# Residue swaps in a minibinder against the transcriptional activator RhaS

The target is RhaS, an HTH-type transcriptional activator from Pseudomonadota; the chain used here may be one domain of the protein. The binder is a minibinder of 91 residues.

Target sequence: MTDSHAQRVARAVALLRTRFAEPVRIEALAKAAGMSLSAFHVHFRSITSLTPLQFQKQLRLIEARRRMLSLGEAISDAAYAVGYESVPQFTREYGRMFGQPPARDVREARARMNAAAA

Starting design: MTKKEKEKEFEKRFKEYKKERKKDYKLLKKLAKEVGMNEKYFGSQFDDDFDDDELYRRLQKMSPDDRIHAIELREDIYQFFIELLEELLEN

Structure prediction before any mutation:
């Protein structure tokens, strides 16, 4: 018995939720959903209102921020840990999502922590 | 189930979804603001959900099973992001 298109897309979402930091290609997501690449793009967007790339990017950037601000990881280490191969690309995309580059975000978070301790 | 019964089930489920989505969206938007996410980029990636009439028409084109499962997946994604942002604020 074949699953619905939404159930098939859900398998790709599950893969992204657990493996977003790996070099997961769109073709692998489509295969996990049991769909052609074009069908996968159409159904993923129609059902979720997101593209697979947008979904992965959000997961990567949110996790990178947690690593930097909560765990104290260096910016480049956090970027690589969540699957970026280019720190400059990470920096640009981080800035678009969080309104400022990672270095500034870390500096301001540390300043807020120091002020609270005083 | 008859076609008419399936359509009534979908209408009821979508009405419930719409009510909960409005609550979830308000919470997600508040959390995004608290973590400093750019509302424009956050909203542009999720704002399609805000037009409930367009979403309803889109889901109506799907098979009866597909549209119910699509609603469930959308609800799961909202809860997932809410949980992610809540964890980010805890630290």
């Amino acid at each position: 018995m074949t699953d619905s298109h939404a159930q098939r897309v859900a398998r790709a979402v599950a893969l992204l939720r657990t493996r977003f930091a790996e070099p997961v290609r769109i073709e692998a997501l489509a295969k996990a959903a049991g769909m052609s690449l074009s069908a996968f793009h159409v159904h993923f967007r129609s059902i979720t209102s997101l593209t697979p790339l947008q979904f992965q990017k959000q997961l990567r950037l949110i996790e990178a921020r947690r690593r930097m601000l909560s765990l104290g990881e260096a910016i480049s280490d956090a970027a690589y840990a969540v699957g970026y191969e280019s720190v400059p690309q990470f920096t640009r995309e981080y800035g678009r999502m969080f309104g400022q580059p990672p270095a500034r975000d870390v500096r301001e978070a540390r300043a807020r922590m120091n002020a609270a301790a005083a | 189930m008859t076609k008419k019964e399936k359509e009534k089930e979908f209408e009821k489920r979508f009405k419930e979804y719409k009510k909960e989505r409005k609550k979830d969206y308000k919470l997600l938007k508040k959390l995004a603001k608290e973590v400093g996410m750019n509302e424009k980029y956050f909203g542009s990636q999720f704002d399609d959900d805000f037009d409930d009439d367009e979403l309803y028409r889109r889901l109506q084109k799907m098979s009866p099973d597909d549209r119910i499962h699509a609603i469930e997946l959308r609800e799961d994604i909202y809860q997932f992001f809410i949980e992610l942002l809540e964890e980010l604020l805890e630290n």

Every structure and every effect below is computed, by comparing how a structure prediction model scores the interfaces, and none is measured. Whether any of these designs binds in reality is unknown.

In the starting model, the binder's third helix supplies most of the contacts. Near its start, D66 and H69 make polar contacts with S4 and H5 of the target, and D66 also hydrogen-bonds to the backbone of H5 and A6. Further along, L73 sits against V9, A10 and V13, while I77, F80 and F81 cover a greasy patch that includes F55, L59 and I62. L84, L85 and L88 extend this contact along I62, R65 and R66. From helix 2, R58 reaches S46 and S49. The loop after helix 1 places M37, N38 and Y41 near R96, M97 and F98. Each mutant below is built on the best design so far and compared with it.

## 1. G36->L with D48->E

Both residues lie in the long loop after helix 1. G36 makes only slight contact with R65, M97, F98 and G99 of the target, and D48 just brushes S49. The first swap adds a bulky greasy side chain; the second lengthens an acid and keeps its charge.

The modelled interaction gets much weaker, and the starting design stays the best so far. The model no longer places the binder with confidence, so there are no new contacts to read. Leucine may be too large for the spot glycine fills, but the pair was tested together and neither swap can be singled out.

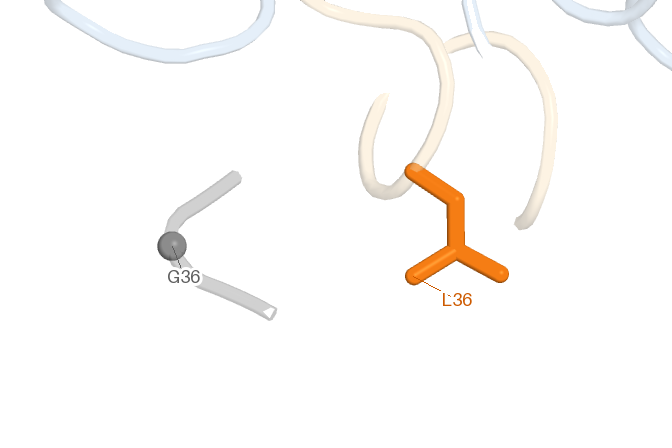
G36->L, with the old side chain in gray and the new one in orange, laid onto the earlier design's pose; no target residue (blue elsewhere) is close enough to be drawn. Only one of the repeated predictions is pictured each time, with dashes for its possible hydrogen bonds; the text goes by what most predictions agree on, which may be fewer bonds.

## 2. A70->S

A70 faces the target from helix 3, its small side chain resting against I47. Serine is close to alanine in size but adds a hydroxyl.

The predicted strength is essentially unchanged, and the swap is not carried forward. S70 touches A6 and I47 only lightly. Around it, R58 trades its bond to the backbone of S46 for one to the S46 side chain, R74 gains a bond to the S46 backbone, and D66 loses its bond to the H5 backbone. These gains and losses may roughly cancel.

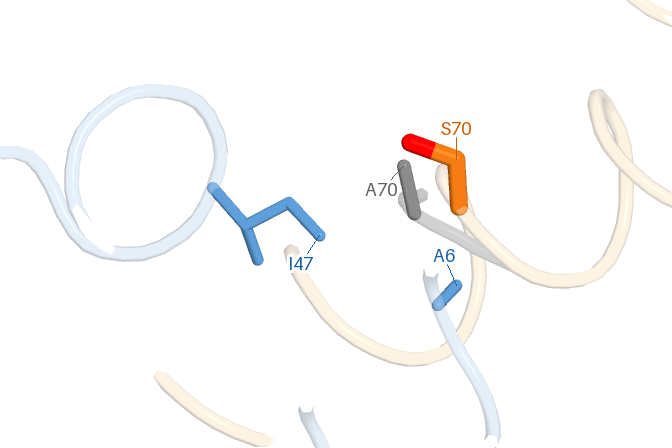
A70->S beside target residues A6 and I47.

## 3. A70->V

The same alanine, still against I47, is now exchanged for valine, which is larger and fully nonpolar.

Again the computed interaction barely moves, and A70 stays. V70 does reach more of the target, contacting both A6 and I47, and N38 gains a hydrogen bond to the backbone of R96. R58, however, loses its contacts with S46, and D66 its bond to the H5 backbone. The extra greasy contact is probably offset by these polar losses.

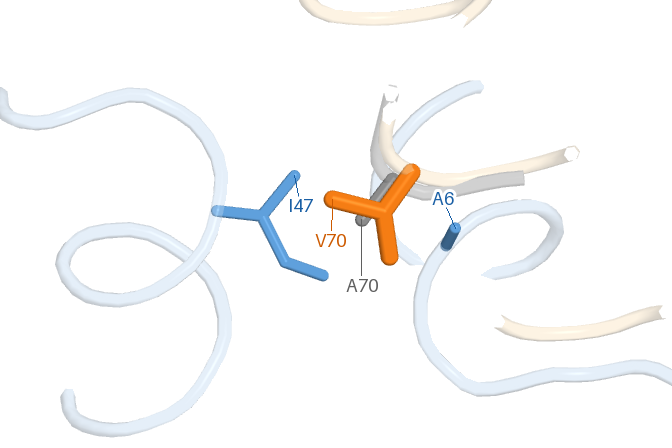
A70->V beside target residues A6 and I47.

## 4. V35->A with I77->Y

V35, in helix 1, hydrogen-bonds to R65 through its own backbone. I77, in the middle of helix 3, is buried against T48 and F55. One swap trims a side chain, and the other puts a large aromatic ring with a hydroxyl where isoleucine was.

This mutant is predicted to bind far more weakly, and both swaps are dropped. No confident placement comes out of the model. Tyrosine's bulk at a buried position is a plausible cause, though the pairing leaves the share of each swap open.

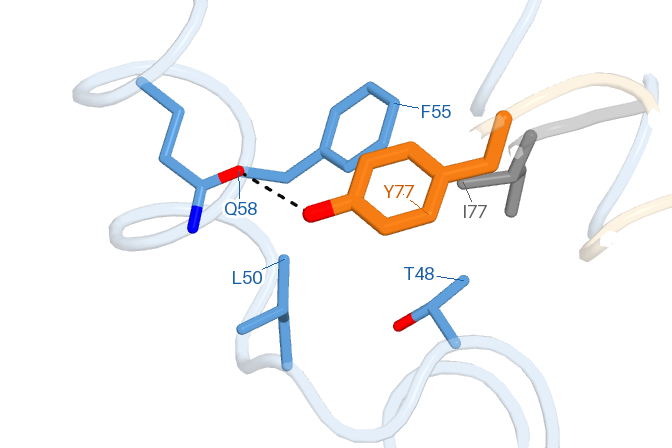
I77->Y near target residues T48, L50, F55 and Q58.

## 5. D66->L

D66, near the start of helix 3, lies against S4 and H5, and it hydrogen-bonds to the H5 side chain and to the backbone of H5 and A6. Leucine is similar in size but has no charge and cannot form hydrogen bonds through its side chain.

The modelled interaction weakens greatly, and D66 is kept. L66 touches only S4, and every hydrogen bond made by the aspartate is gone. New greasy contacts, from H69 to A6 and from L73 to I47, do not make up for it. As this swap was made alone, the loss of the polar group is the likely reason.

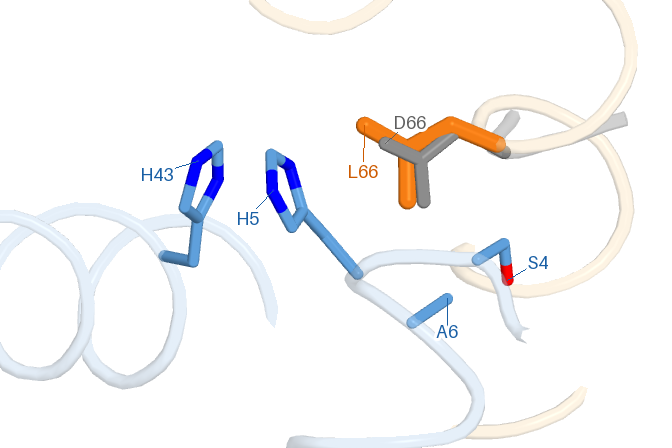
D66->L near target residues S4, H5, A6 and H43.

## 6. Q45->N with F80->L

Q45, in the loop, has slight contact with S49, L50 and Q58. F80, in helix 3, is set against R17, F55 and L59. Asparagine is a shorter version of glutamine, and leucine replaces an aromatic ring with a smaller greasy group.

The modelled interaction gets stronger, and this pair becomes the best design so far. N45 now sits against L50 and hydrogen-bonds to Q58. L80 keeps R17 and F55 but gives up L59. Elsewhere M37 reaches I62, D48 bonds to S49, and D66 bonds to S4. The new polar contacts may help, but the two swaps were not separated.

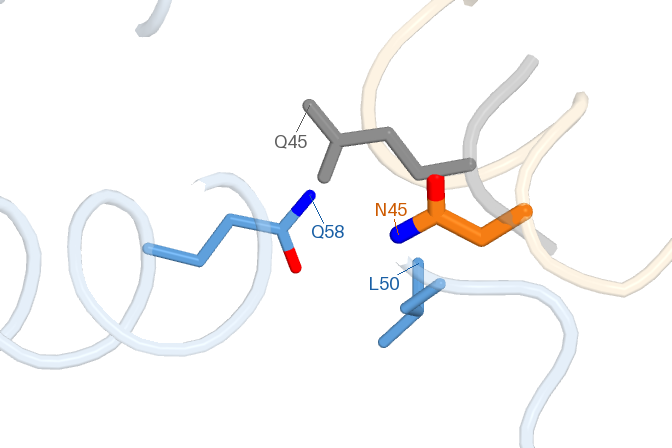
Q45->N near target residues L50 and Q58.

## 7. M37->I with D66->E

In the best design so far, M37 touches I62, M97 and F98, while D66 hydrogen-bonds to S4, H5 and the backbone of H5 and A6. Isoleucine is a stiffer greasy side chain, and glutamate is aspartate with one more carbon.

The predicted strength stays about level, so neither swap is adopted. I37 holds on to M97 and F98 but not I62. E66 keeps its bonds to the backbone of H5 and A6 and loses those to the S4 and H5 side chains. Retaining the acid's charge probably preserves much of its role.

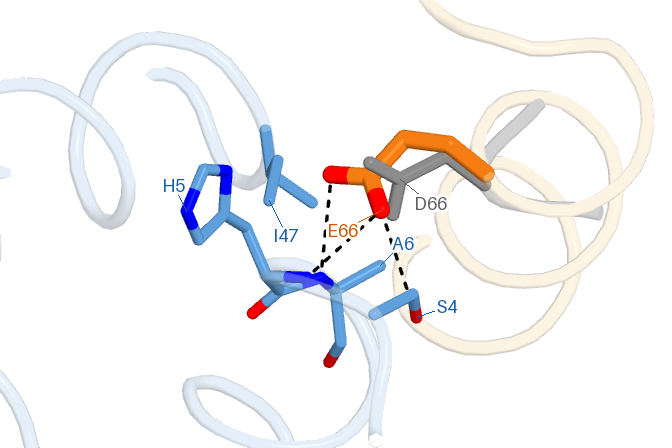
D66->E near target residues S4, H5, A6 and I47.

## 8. F81->L with L88->Y

F81 covers F55, Q58 and I62 from helix 3. L88, near that helix's end, rests on I62, R65 and R66. One swap removes a ring and the other adds one.

The computed interaction becomes much weaker, and the design is left as it was. L81 keeps just a slight contact with Q58. Y88 gains a hydrogen bond to R65 and still touches R66, but leaves I62. The lost greasy contact, most of it at position 81, is the likeliest cause, although the pair does not prove which swap matters more.

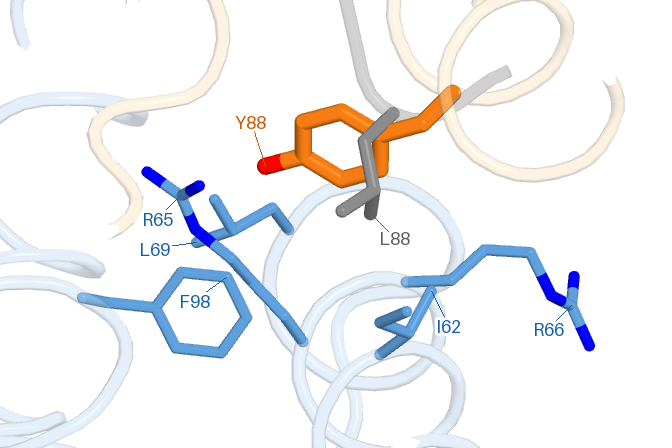
L88->Y near target residues I62, R65, R66, L69 and F98.

## 9. I77->V

In the best design so far, I77 lies against T48. Valine has the same character and is one carbon smaller.

The modelled interaction gets weaker, and isoleucine remains. V77 contacts F55 instead of T48, and two hydrogen bonds in the loop disappear: N45 to Q58 and D48 to S49. Even this small loss of bulk seems to be felt at position 77.

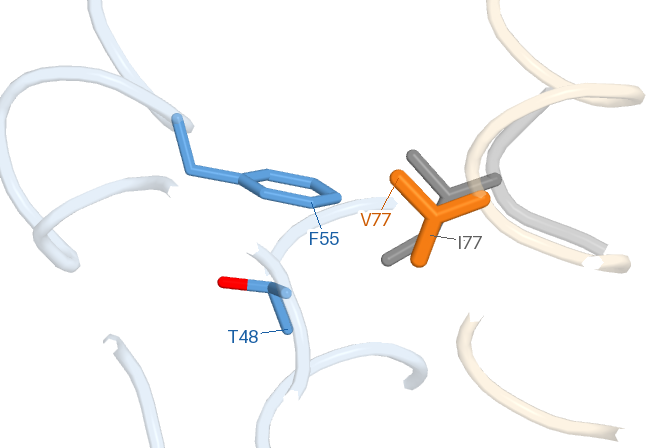
I77->V near target residues T48 and F55.

## 10. H69->M with L85->P

H69 hydrogen-bonds to S4 and sits against Q7. L85, further down helix 3, meets I62. Methionine is greasy and flexible, while proline does not fit well within a helix.

The mutant is predicted to bind far more weakly, and both swaps are rejected. The model gives no trustworthy placement. Proline in the middle of helix 3 could well disturb the main contact surface, but the loss of H69's polar group may contribute too.

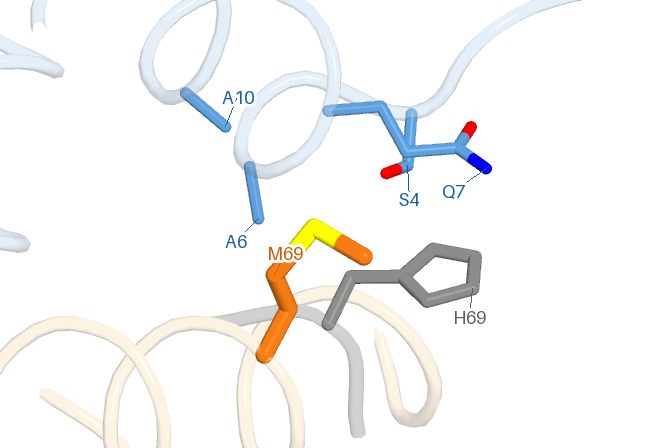
H69->M near target residues S4, A6, Q7 and A10.

## 11. Y41->F

Y41, in the loop, touches Q58, R96 and M97. Phenylalanine keeps the ring and drops the hydroxyl.

The prediction is nearly identical, and Y41 stays in place. F41 still covers Q58 and M97 but loses R96, and D48 no longer bonds to S49. The ring itself probably does most of the work here.

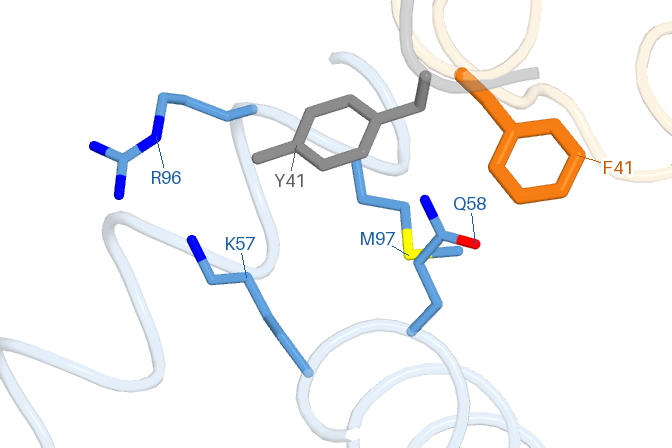
Y41->F near target residues K57, Q58, R96 and M97.

## 12. N91->E

N91 is the last residue of the binder. It hydrogen-bonds to S70 and rests against it. Glutamate is longer and carries a negative charge.

No real change in the modelled interaction follows, and asparagine is retained. E91 leaves S70 and has only faint contact with L69 and R112. The chain end is probably too peripheral for this exchange to count.

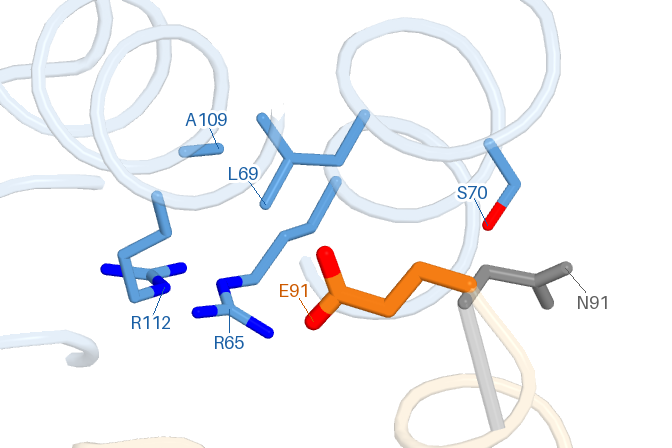
N91->E near target residues R65, L69, S70, A109 and R112.

## 13. M62->Y

M62 lies in the loop between helices 2 and 3, and has only slight contact with S46 and I47. Tyrosine brings an aromatic ring and a hydroxyl.

The modelled interaction gets stronger, and this becomes the best design so far. Y62 spreads over H5, H43, S46 and I47 and hydrogen-bonds to H43. Next to it, K61 bonds to S46, and R58 bonds to S49 and to the backbone of R45. Some loop contacts of M37, N45 and D48 are lost. A side chain both greasy and polar plausibly suits this mixed patch.

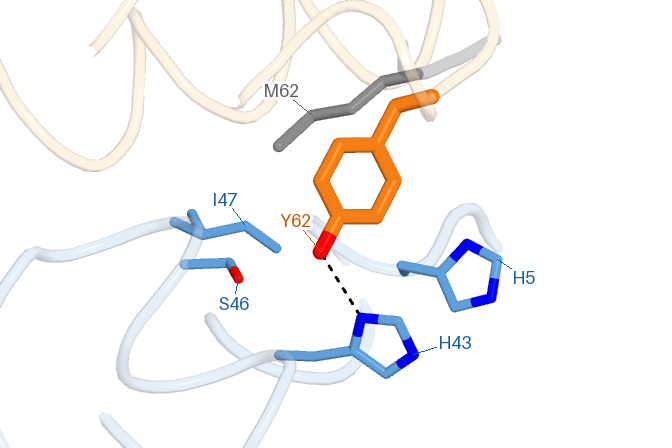
M62->Y near target residues H5, H43, S46 and I47.

## 14. V35->E with L84->W

V35 still bonds to R65 through its backbone, and L84 sits on I62 from helix 3. The swaps offer an acid to a basic residue and a much larger ring to a greasy one.

The predicted interaction falls sharply, and neither swap is kept. On paper the new contacts look good: E35 forms a salt bridge with R65, and W84 touches F20, L59, I62 and E63. Yet L80 loses F55, L85 loses I62, and R58 loses the R45 backbone. Tryptophan's bulk may upset its neighbours, but the contacts do not settle the matter.

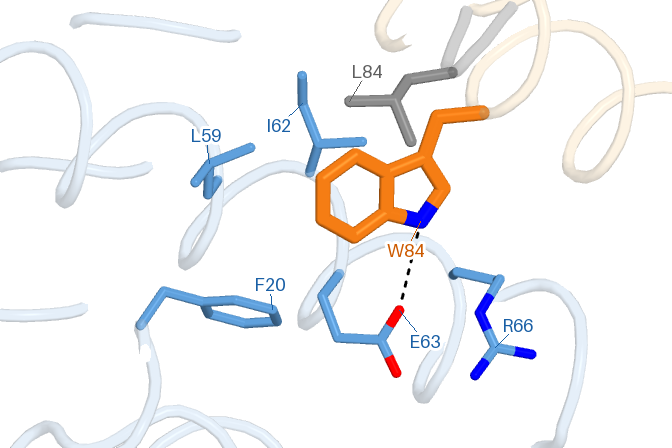
L84->W near target residues F20, L59, I62, E63 and R66.

## 15. R58->H with Y62->L

R58 hydrogen-bonds to S49 and to the backbone of R45 and S46. Y62 covers H5, H43, S46 and I47 and bonds to H43. Histidine is shorter than arginine, and leucine has neither ring nor hydroxyl.

The modelled interaction becomes far weaker, and both residues stay. H58 keeps S46 only, and L62 just grazes S46 and I47. K61's bond to S46 and D66's bond to the H5 side chain vanish as well. Lost reach and polarity probably both matter, in proportions this pair cannot show.

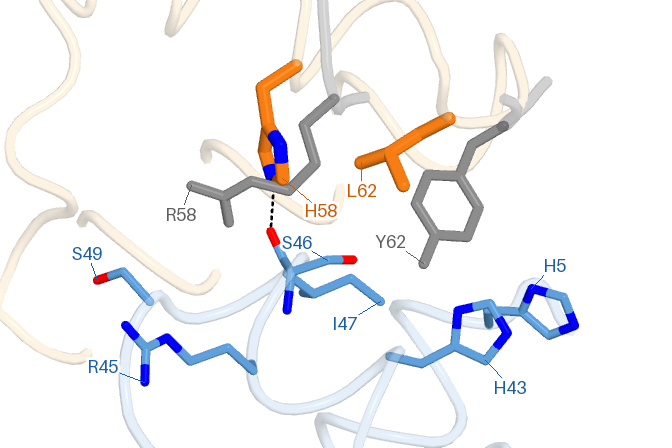
R58->H and Y62->L near target residues H5, H43, R45, S46, I47 and S49.

## 16. N91->Q

In the best design so far, N91 rests against S70 without a hydrogen bond. Glutamine is the same amide on a longer arm.

The outcome is level once more, and N91 remains. Q91 drops S70 and only skims M113, which again suggests that this chain end matters little.

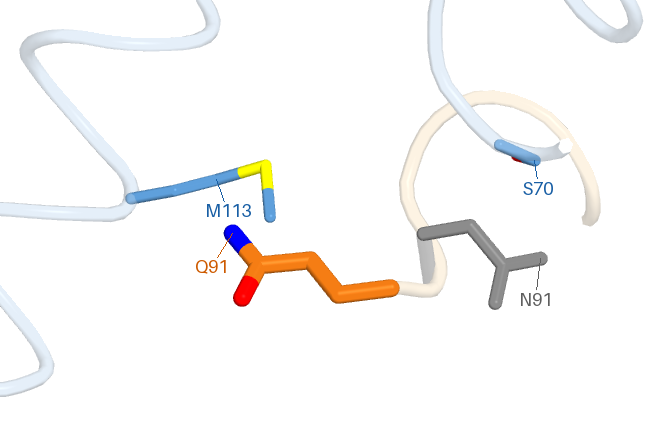
N91->Q near target residues S70 and M113.

## The final design

The overall best is the design carrying Q45->N, F80->L and M62->Y. Its modelled interaction is far stronger than that of the starting design, and its interface is predicted with confidence.

Final design: MTKKEKEKEFEKRFKEYKKERKKDYKLLKKLAKEVGMNEKYFGSNFDDDFDDDELYRRLQKYSPDDRIHAIELREDIYQLFIELLEELLEN

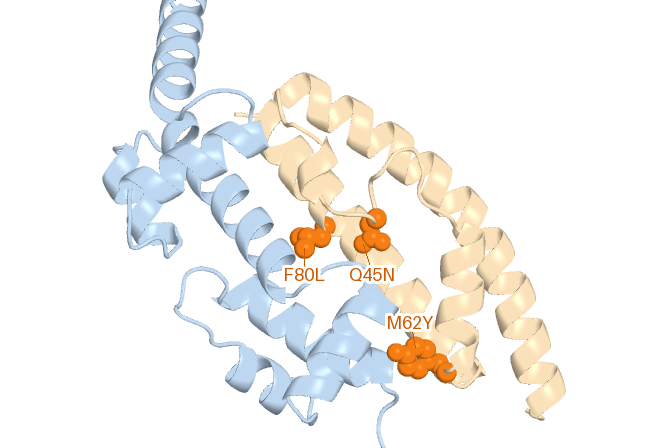
The whole final complex, with the target in pale blue, the binder in pale orange, and the side chains that differ from the start as orange spheres.

## What this target wants from a binder

The predictions favor a polar anchor at the start of helix 3. Position 66 needs an acid that can bond to H5 and A6: leucine alone costs a great deal, while glutamate, tested beside M37->I, is tolerated. H69 adds contacts with S4 and Q7, but its only test came with a proline.

Further along the helix, the target's greasy surface around F55 and I62 calls for nonpolar side chains of the right size. Position 77 favors isoleucine over the smaller valine, and tyrosine fared badly there in a pair. Leucine at 80 is compatible with a stronger prediction, though it arrived with N45. F81, L84 and L85 are best left alone, since each was changed only within pairs that weakened the interaction greatly.

Around H43, S46 and I47, an aromatic residue with a hydroxyl at position 62 is the clearest single gain. R58 beside it makes several hydrogen bonds and looks worth keeping, although its replacement was tested only together with the loss of Y62.

Positions 70 and 91 are forgiving, and position 41 accepts either tyrosine or phenylalanine. What the predictions advise against is removing the acid at 66, changing the size of residue 77, and, with less certainty, placing proline within helix 3 or bulk at positions 36 and 84. A new contact is no guarantee either: the salt bridge from E35 to R65 came with a much weaker prediction.